The target is a bacterial DUF4411 family protein.

Target sequence: MYCIDTSSLIHCWRRDYPPDVFASLWENIDILIDNNTLFAPEEVLHELDRGGDDLYEWAKNRKSMFISSDYDIQIIVSDIVNRHPKFLPETSYTGVWADPYVVALAYNCEAYVITGEKRVGPNAKQLKIPNICDFYNIECVNVLEMIRHQRWSF

Starting minibinder: GEEERAEYLRDRAFRLRHTIVVFYLPRLTDEEKETSQYIMERIRQGKIITDEQIEQLEAIIERAKQ

Modelled complex:
């Protein structure tokens, strides 16, 4: 099972594997969604709304992919941000922030996290998703690594 | 229209829930946790969110900021 972060979905759609070139990849993605193998917290859907584009329209047609947080997930989110204050974004936060929900949902479901973020070192001022995943024994993969796990060829 | 207002209230409640969960959950009283959990479950189920429920979430946040 895979829980995908917002930037991975955006980069996959717009930059790395655009569906007009990689239609079969997106057909395989739809199979994973339909089998409940690939998902995201609904906060990812809310972050995609900021773009208001064809990716957001694609995502709205796949609401089953986007998981509403129950109380158990909310508690894990709270624990993540309170135990790891360096994970919080800079000041002036005014919107939905999906990253702790991505990690919390993956932890609860024993899923991989799909992210393109890279671990930062011990002197960094802000932690990234892979750093948080390490604290919770969650394995991170990028989209290409997921493709290789699934043994897809295009 | 009525559907547009219902969607507005649901979106506002979702954002208030996010603020409570990320920033304030450890500061809530047991009563505030019960109230917020009830409203959050209504949001999750896609149920109608009332103006009173929005005011309750706003009041919880304002108290927790103190």
């Amino acid at each position: 099972m895979y829980c995908i972060d917002t930037s991975s979905l955006i980069h996959c759609w717009r930059r790395d594997y655009p569906p007009d070139v990689f239609a079969s990849l997106w057909e395989n993605i739809d199979i994973l969604i339909d089998n409940n193998t690939l998902f995201a917290p609904e906060e990812v859907l809310h972050e995609l709304d900021r773009g208001g584009d064809d990716l957001y329209e694609w995502a709205k047609n796949r609401k089953s992919m986007f998981i509403s947080s129950d109380y158990d997930i909310q508690i894990i989110v709270s624990d993540i941000v309170n135990r790891h204050p360096k994970f919080l974004p800079e000041t002036s936060y005014t919107g939905v922030w999906a990253d702790p929900y991505v990690v919390a949902l993956a932890y609860n479901c024993e899923a991989y996290v799909i992210t393109g973020e890279k671990r930062v070192g011990p002197n960094a001022k802000q932690l990234k998703i892979p750093n948080i995943c390490d604290f919770y024994n969650i394995e991170c993969v990028n989209v290409l690594e997921m493709i290789r796990h699934q043994r897809w060829s295009f | 229209g009525e559907e547009e207002r219902a969607e507005y209230l649901r979106d506002r409640a979702f954002r208030l829930r996010h603020t409570i969960v990320v920033f304030y959950l450890p500061r809530l009283t047991d009563e505030e946790k019960e109230t917020s959990q009830y409203i959050m479950e209504r949001i999750r189920q896609g149920k109608i969110i009332t103006d009173e429920q929005i005011e309750q979430l706003e009041a919880i946040i304002e108290r927790a900021k103190q």

All structures here are computed, and every statement about binding is a prediction drawn from a modeled interface, not a measurement.

## Design 1: F14M and R44V

The starting binder is our first template. F14, on its first helix, lies against the target's E42, E43, H46 and V96, while R44, on its second, rests on the target's loop residues S68 and D70. The double mutant ranks far lower, and the model cannot place it reliably. Losing an aromatic ring or a long charged side chain could each be responsible, and this design cannot separate them.

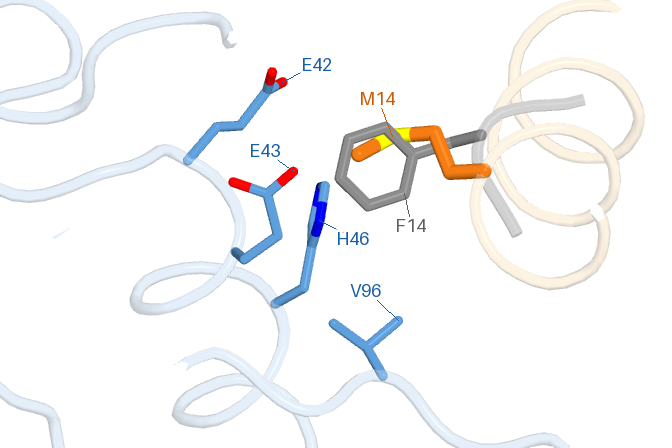
F14M beside target E42, E43, H46 and V96, with the old side chain in gray, the new one in orange and target residues in blue. Dashes in these pictures mark polar contacts in a single prediction; only those that persist from model to model count as bonds in the text.

## Design 2: K33R and R44A

Both mutations are on the second helix, where K33 grazes target Y71 and R44 lies along S68 and D70. Predicted affinity is lower. R33 meets Y71 as lightly as the lysine does, and A44 only brushes the target's S68 and S69. The lost reach at 44 is the likelier cause, though it is not isolated here.

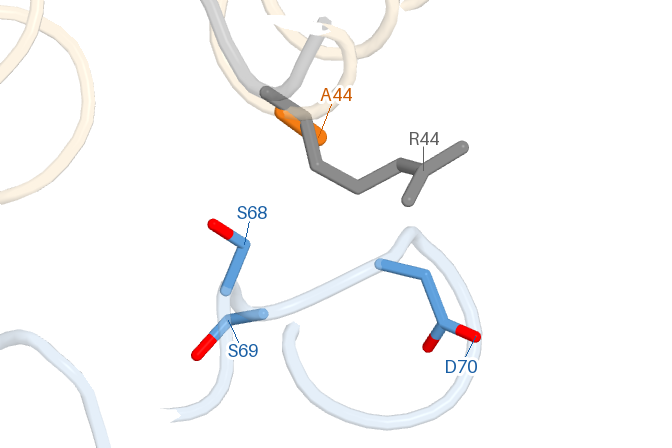
R44A with target S68, S69 and D70.

## Design 3: P26Y

P26, on the first helix, makes glancing contact with target S78 and N82. Tyrosine here gives a poorer predicted binder. Y26 settles against N82, the backbone of binder V21 gains a hydrogen bond to target S78, and binder L25 reaches target I75. However, binder H18 loses its hydrogen bond to the target's W97 backbone. Replacing proline may reseat the helix at that bond's expense.

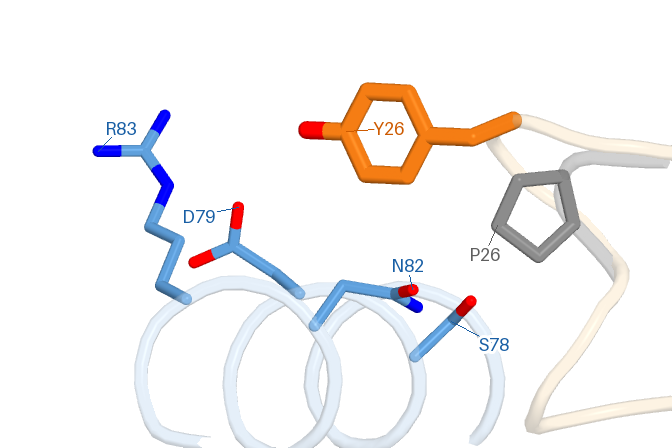
P26Y near target S78, D79, N82 and R83.

## Design 4: H18K

H18, on the first helix, nestles among the target's V96, W97 and Y101 and hydrogen bonds to the W97 backbone. With lysine, the design ranks far lower and has no dependable docking position. A compact ring that combines packing with a directed hydrogen bond probably suits this largely hydrophobic spot better than a flexible, charged chain.

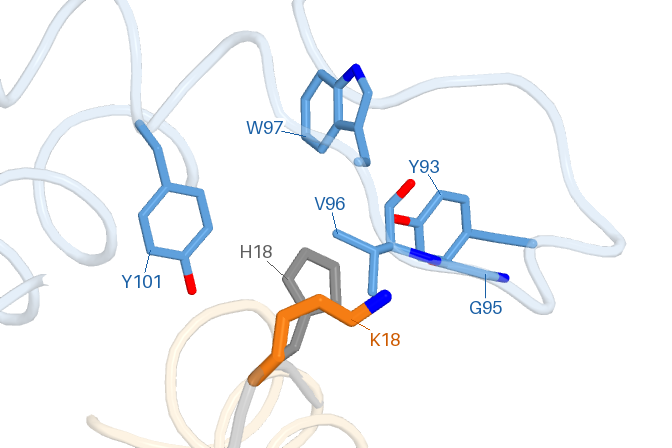
H18K, laid onto the template's pose, with target G95, V96, W97 and Y101.

## Design 5: F14H

This mutation puts a smaller, polar ring in place of the phenylalanine that covers target E42, E43, H46 and V96. Predicted affinity is much lower, and the binder's placement becomes uncertain. A ring alone appears insufficient. The site probably needs phenylalanine's broad nonpolar face against the valine, the histidine and the aliphatic parts of the glutamates.

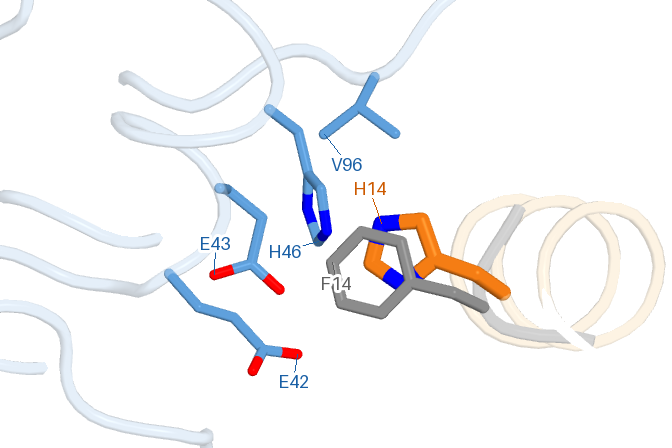
F14H among target E42, E43, H46 and V96.

## Design 6: I43R

The binder's I43, on the second helix, has no consistent contact with the target. The arginine variant ranks higher and becomes the template. R43 forms a salt bridge with target E42, so its length and positive charge likely put an idle position to use. Meanwhile binder R17 picks up target Q74, and H18 eases away from target Y101.

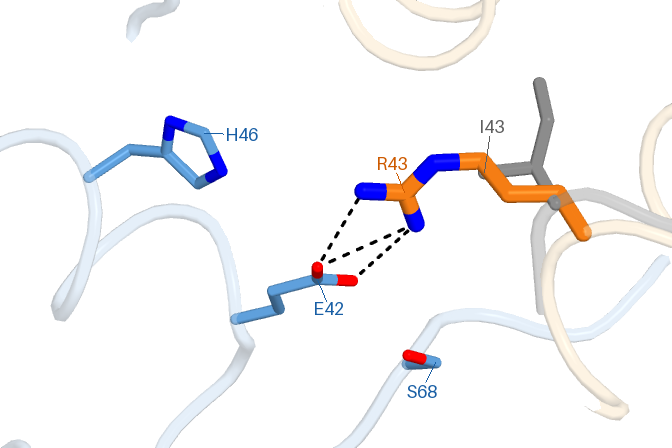
I43R with target E42, H46 and S68.

## Design 7: V22I and Q37N

In this template, V22 on the first helix touches target V81, and Q37 on the second leans on target Y71. The pair leaves the ranking about the same and is not carried forward. I22 skims the target's V77, V81, L88, W97, P100 and Y101 without settling on any. N37 keeps Y71, and binder R44 gains a hydrogen bond to the target's S68 backbone. These conservative swaps seem to rearrange contacts for little net benefit.

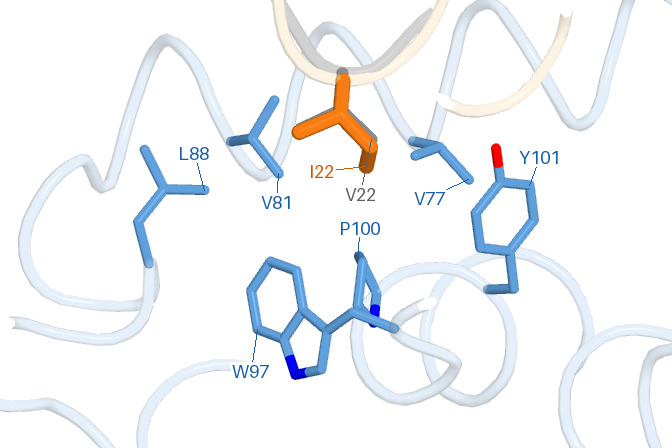
V22I amid target V77, V81, L88, W97, P100 and Y101.

## Design 8: H18R and R44T

H18 sits against target V96 and W97, and R44 against S68 and D70. Replacing both makes a far poorer predicted binder, with no trustworthy model of the complex. Arginine at 18 may share lysine's difficulty as a long cation in a hydrophobic spot, but the shortened side chain at 44 could also contribute.

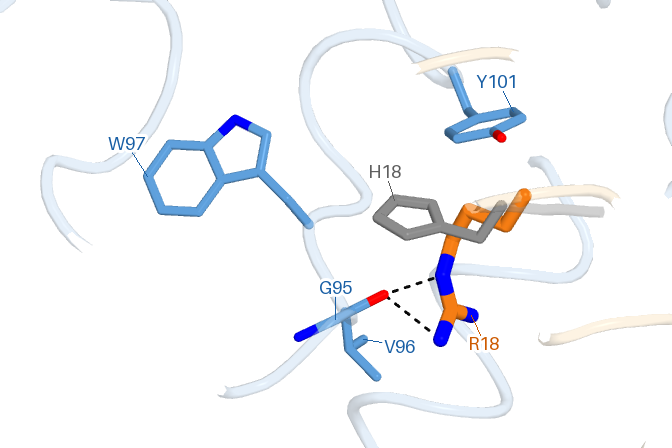
H18R beside target G95, V96, W97 and Y101.

## Design 9: D11L and R15Y

These first-helix residues lie at the edge of the interface, D11 just reaching target H46 and R15 just reaching V96. Predicted affinity is essentially unchanged, so the template stays. Y15 lies against both H46 and V96, L11 still only grazes H46, and binder R17 loses target Q74. The added aromatic packing brings no evident net gain.

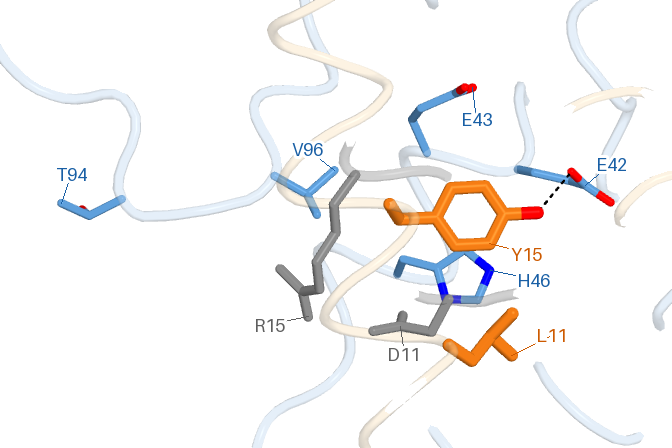
R15Y and D11L with target E42, E43, H46, T94 and V96.

## Design 10: R15Y

Here R15, with its light touch on target V96, becomes tyrosine while D11 stays. The design ranks far lower. Y15 meets target H46 and the whole binder shifts, pulling F14 off the target's E42, E43 and H46. New contacts from binder Y8, T19 and V22 to target D49, W97 and Q74, respectively, apparently cannot compensate. Since the same tyrosine is tolerated alongside L11, its effect depends on that neighbor one helical turn away, though the contacts do not show why.

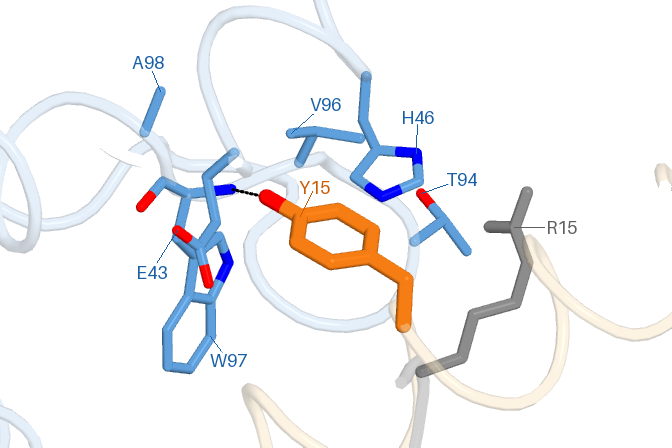
R15Y near target E43, H46, T94, V96 and W97.

## Design 11: D11S and V22I

D11 brushes target H46, and V22 rests on target V81. The double mutant ranks about level with the template, which is kept. S11 makes no lasting contact, while I22 and H18 both reach target Y101. Binder F23 gains target W97 and R15 hydrogen bonds to the target's T94 backbone, but F14 loses V96. The gains and losses may simply cancel.

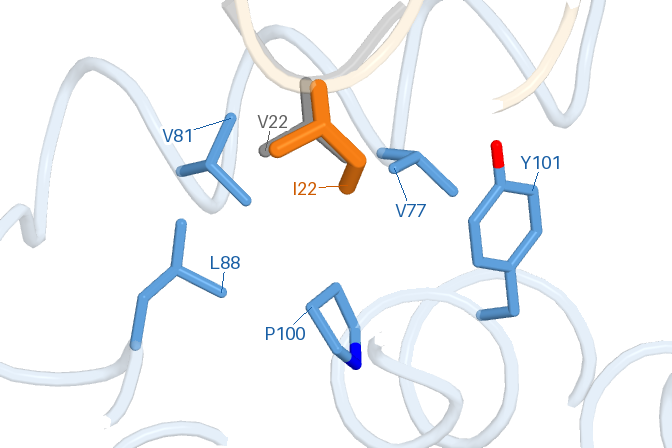
V22I with target V77, V81, L88, P100 and Y101.

## Design 12: F14Q

Glutamine replaces the ring that spans target E42, E43, H46 and V96. The result is a much poorer predicted binder that the model cannot dock with any certainty. As with histidine, a polar side chain does not stand in for phenylalanine, which suggests that nonpolar packing matters here despite the acidic neighbors.

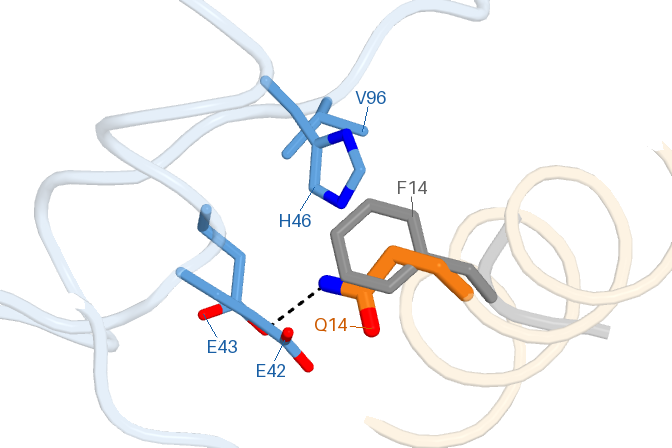
F14Q against target E42, E43, H46 and V96.

## Design 13: R43T

The binder's R43 holds the salt bridge to target E42. With threonine, predicted affinity is lower. T43, like the original isoleucine, makes no steady contribution to the interface, and H18's return to target Y101 does not make up the difference. This supports the idea that reaching E42 with a positive charge is what helps.

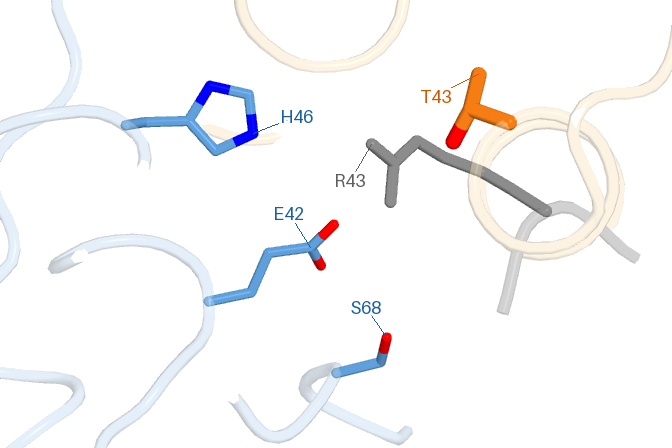
R43T with target E42, H46 and S68.

## Design 14: R44H

R44, lying along target S68 and D70, is now mutated on its own. The design ranks much lower. H44 hydrogen bonds to S68 but gives up the packing along that loop. Arginine's length, and perhaps its charge near D70, seem to be worth more than the new bond.

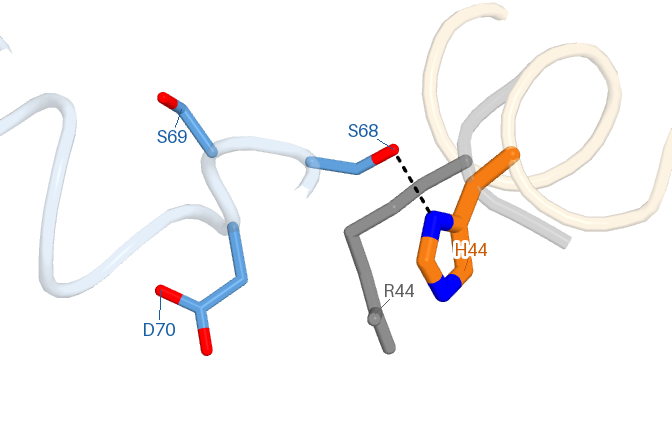
R44H beside target S68, S69 and D70.

## Design 15: R17Q

R17, on the first helix, forms a salt bridge with target E43 and touches Q74. Glutamine gives a better predicted binder, and this is the new template. Q17 itself has no regular partner on the target, but H18 regains target Y101, and M40 on the binder's second helix comes against target D70 and Y71. Removing the bulky arginine may let its neighbors seat more closely. An exposed salt bridge can be worth little once the cost of shedding water is paid.

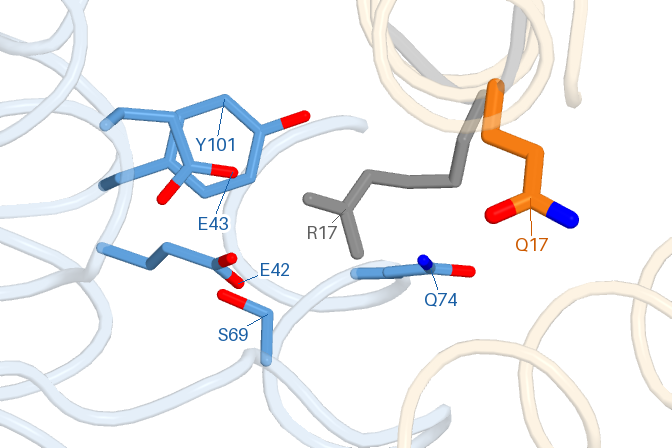
R17Q with target E42, E43, S69, Q74 and Y101.

## Design 16: R15Q and R44Y

R15 lightly touches target H46 and V96. R44 now runs along target S68, S69 and D70, with a hydrogen bond to the S69 backbone. The double mutant ranks lower. Q15 lies against H46 and binder D11 hydrogen bonds to it, but Y44 keeps only S68, and binder M40 loses target Y71. The reduced hold on the loop fits the other results at 44, although R15Q may share the blame.

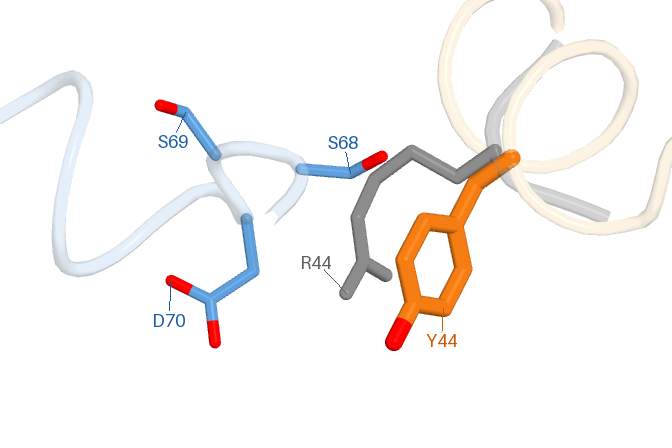
R44Y at target S68, S69 and D70.

## Design 17: V22I and M40F

In the current template, V22 contacts target W97, and M40 lies across target D70, Y71 and Q74. Predicted affinity is higher, and both mutations enter the template. I22 moves onto target Y101 and binder F23 takes up W97, while F40 only grazes Q74 and R44 loses its bond to the S69 backbone. Better hydrophobic packing around W97 and Y101 is plausible, but design 11 gains similar contacts with no net benefit. Neither mutation is tested alone, so the credit stays with the pair.

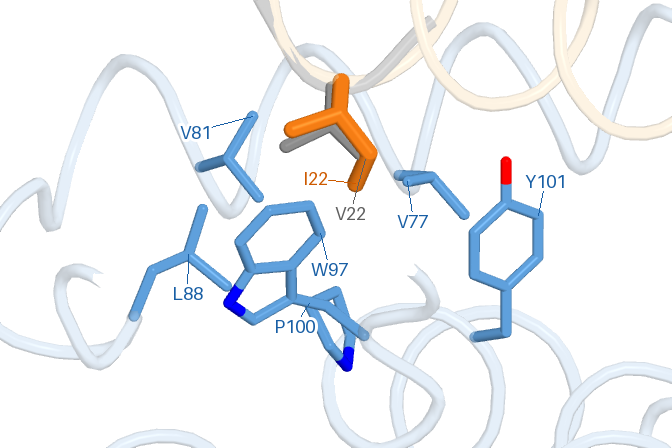
V22I among target V77, V81, L88, W97, P100 and Y101.

## Design 18: F40H

F40 has only slight contact with target Q74. Histidine leaves predicted affinity about where it is, and the template stands. H40 lies against Q74 and hydrogen bonds to both it and the target's S69 backbone. Binder Q17 also bonds to Q74 and R15 settles on target V96, but F23 loses target W97. The new polar contacts may do little more than replace bonds to water and offset that loss.

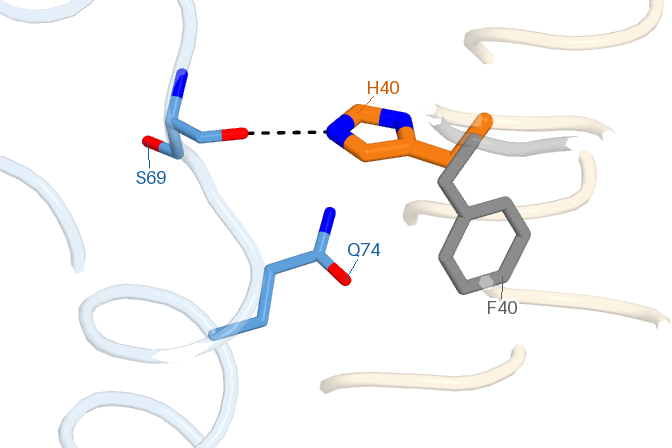
F40H with target S69 and Q74.

## Design 19: F40Y

This mutation adds a hydroxyl to the ring that skims target Q74. The ranking is again about the same, so F40 is kept. Y40 sits more fully against Q74, binder Q17 and Q37 both hydrogen bond to that glutamine, and R15 meets target V96. Once more F23 loses target W97, suggesting a similar even trade.

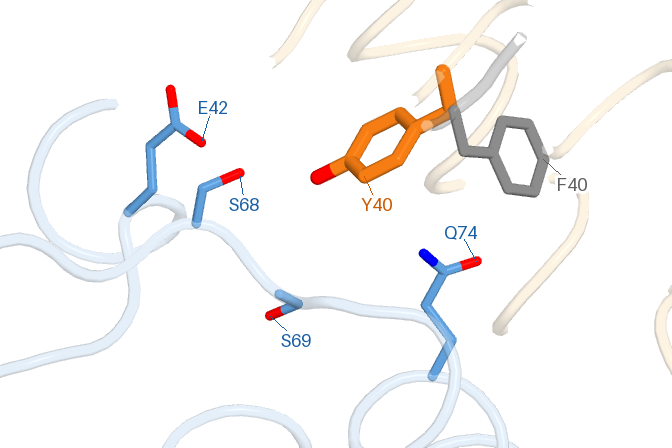
F40Y near target E42, S68, S69 and Q74.

## What this target wants from a binder

The best design overall is design 17, which carries R17Q, V22I, M40F and I43R. It ranks far higher than the starting binder, and its interface is modeled with confidence.

Final sequence: GEEERAEYLRDRAFRLQHTIVIFYLPRLTDEEKETSQYIFERRRQGKIITDEQIEQLEAIIERAKQ

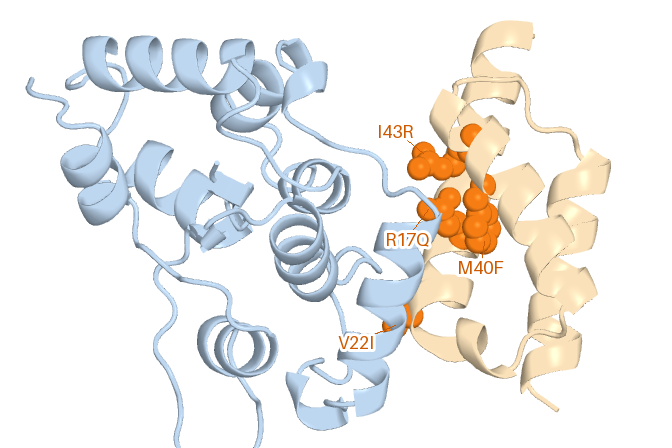
The final complex, with the target in pale blue, the binder in pale orange and the side chains that differ from the start as orange spheres.

On the binder's first helix, the predictions favor phenylalanine at 14, covering target E42, E43, H46 and V96, and histidine at 18, fitted against V96, W97 and Y101 with a hydrogen bond to the W97 backbone. Hydrophobic side chains continue the interface: V21 on target Q74 and V77, I22 on Y101, F23 on W97 and L25 on S78. At the edge, R15 bonds to the target's T94 backbone. Glutamine is preferred to arginine at 17, even at the price of a salt bridge.

On the second helix, they favor arginine at both 43 and 44, the first to pair with target E42 and the second to lie along S68 and D70. Q37 rests on target Y71. Position 40 is permissive, with phenylalanine, histidine and tyrosine ranking alike.

The predictions argue against polar replacements at 14, long cations at 18, tyrosine at 26, and tyrosine at 15 while D11 remains. Every design that replaces R44 also ranks lower, though only histidine is tested alone. Extra contacts are no guarantee of higher predicted affinity, particularly when they come at the cost of those made by F14, H18 or R44.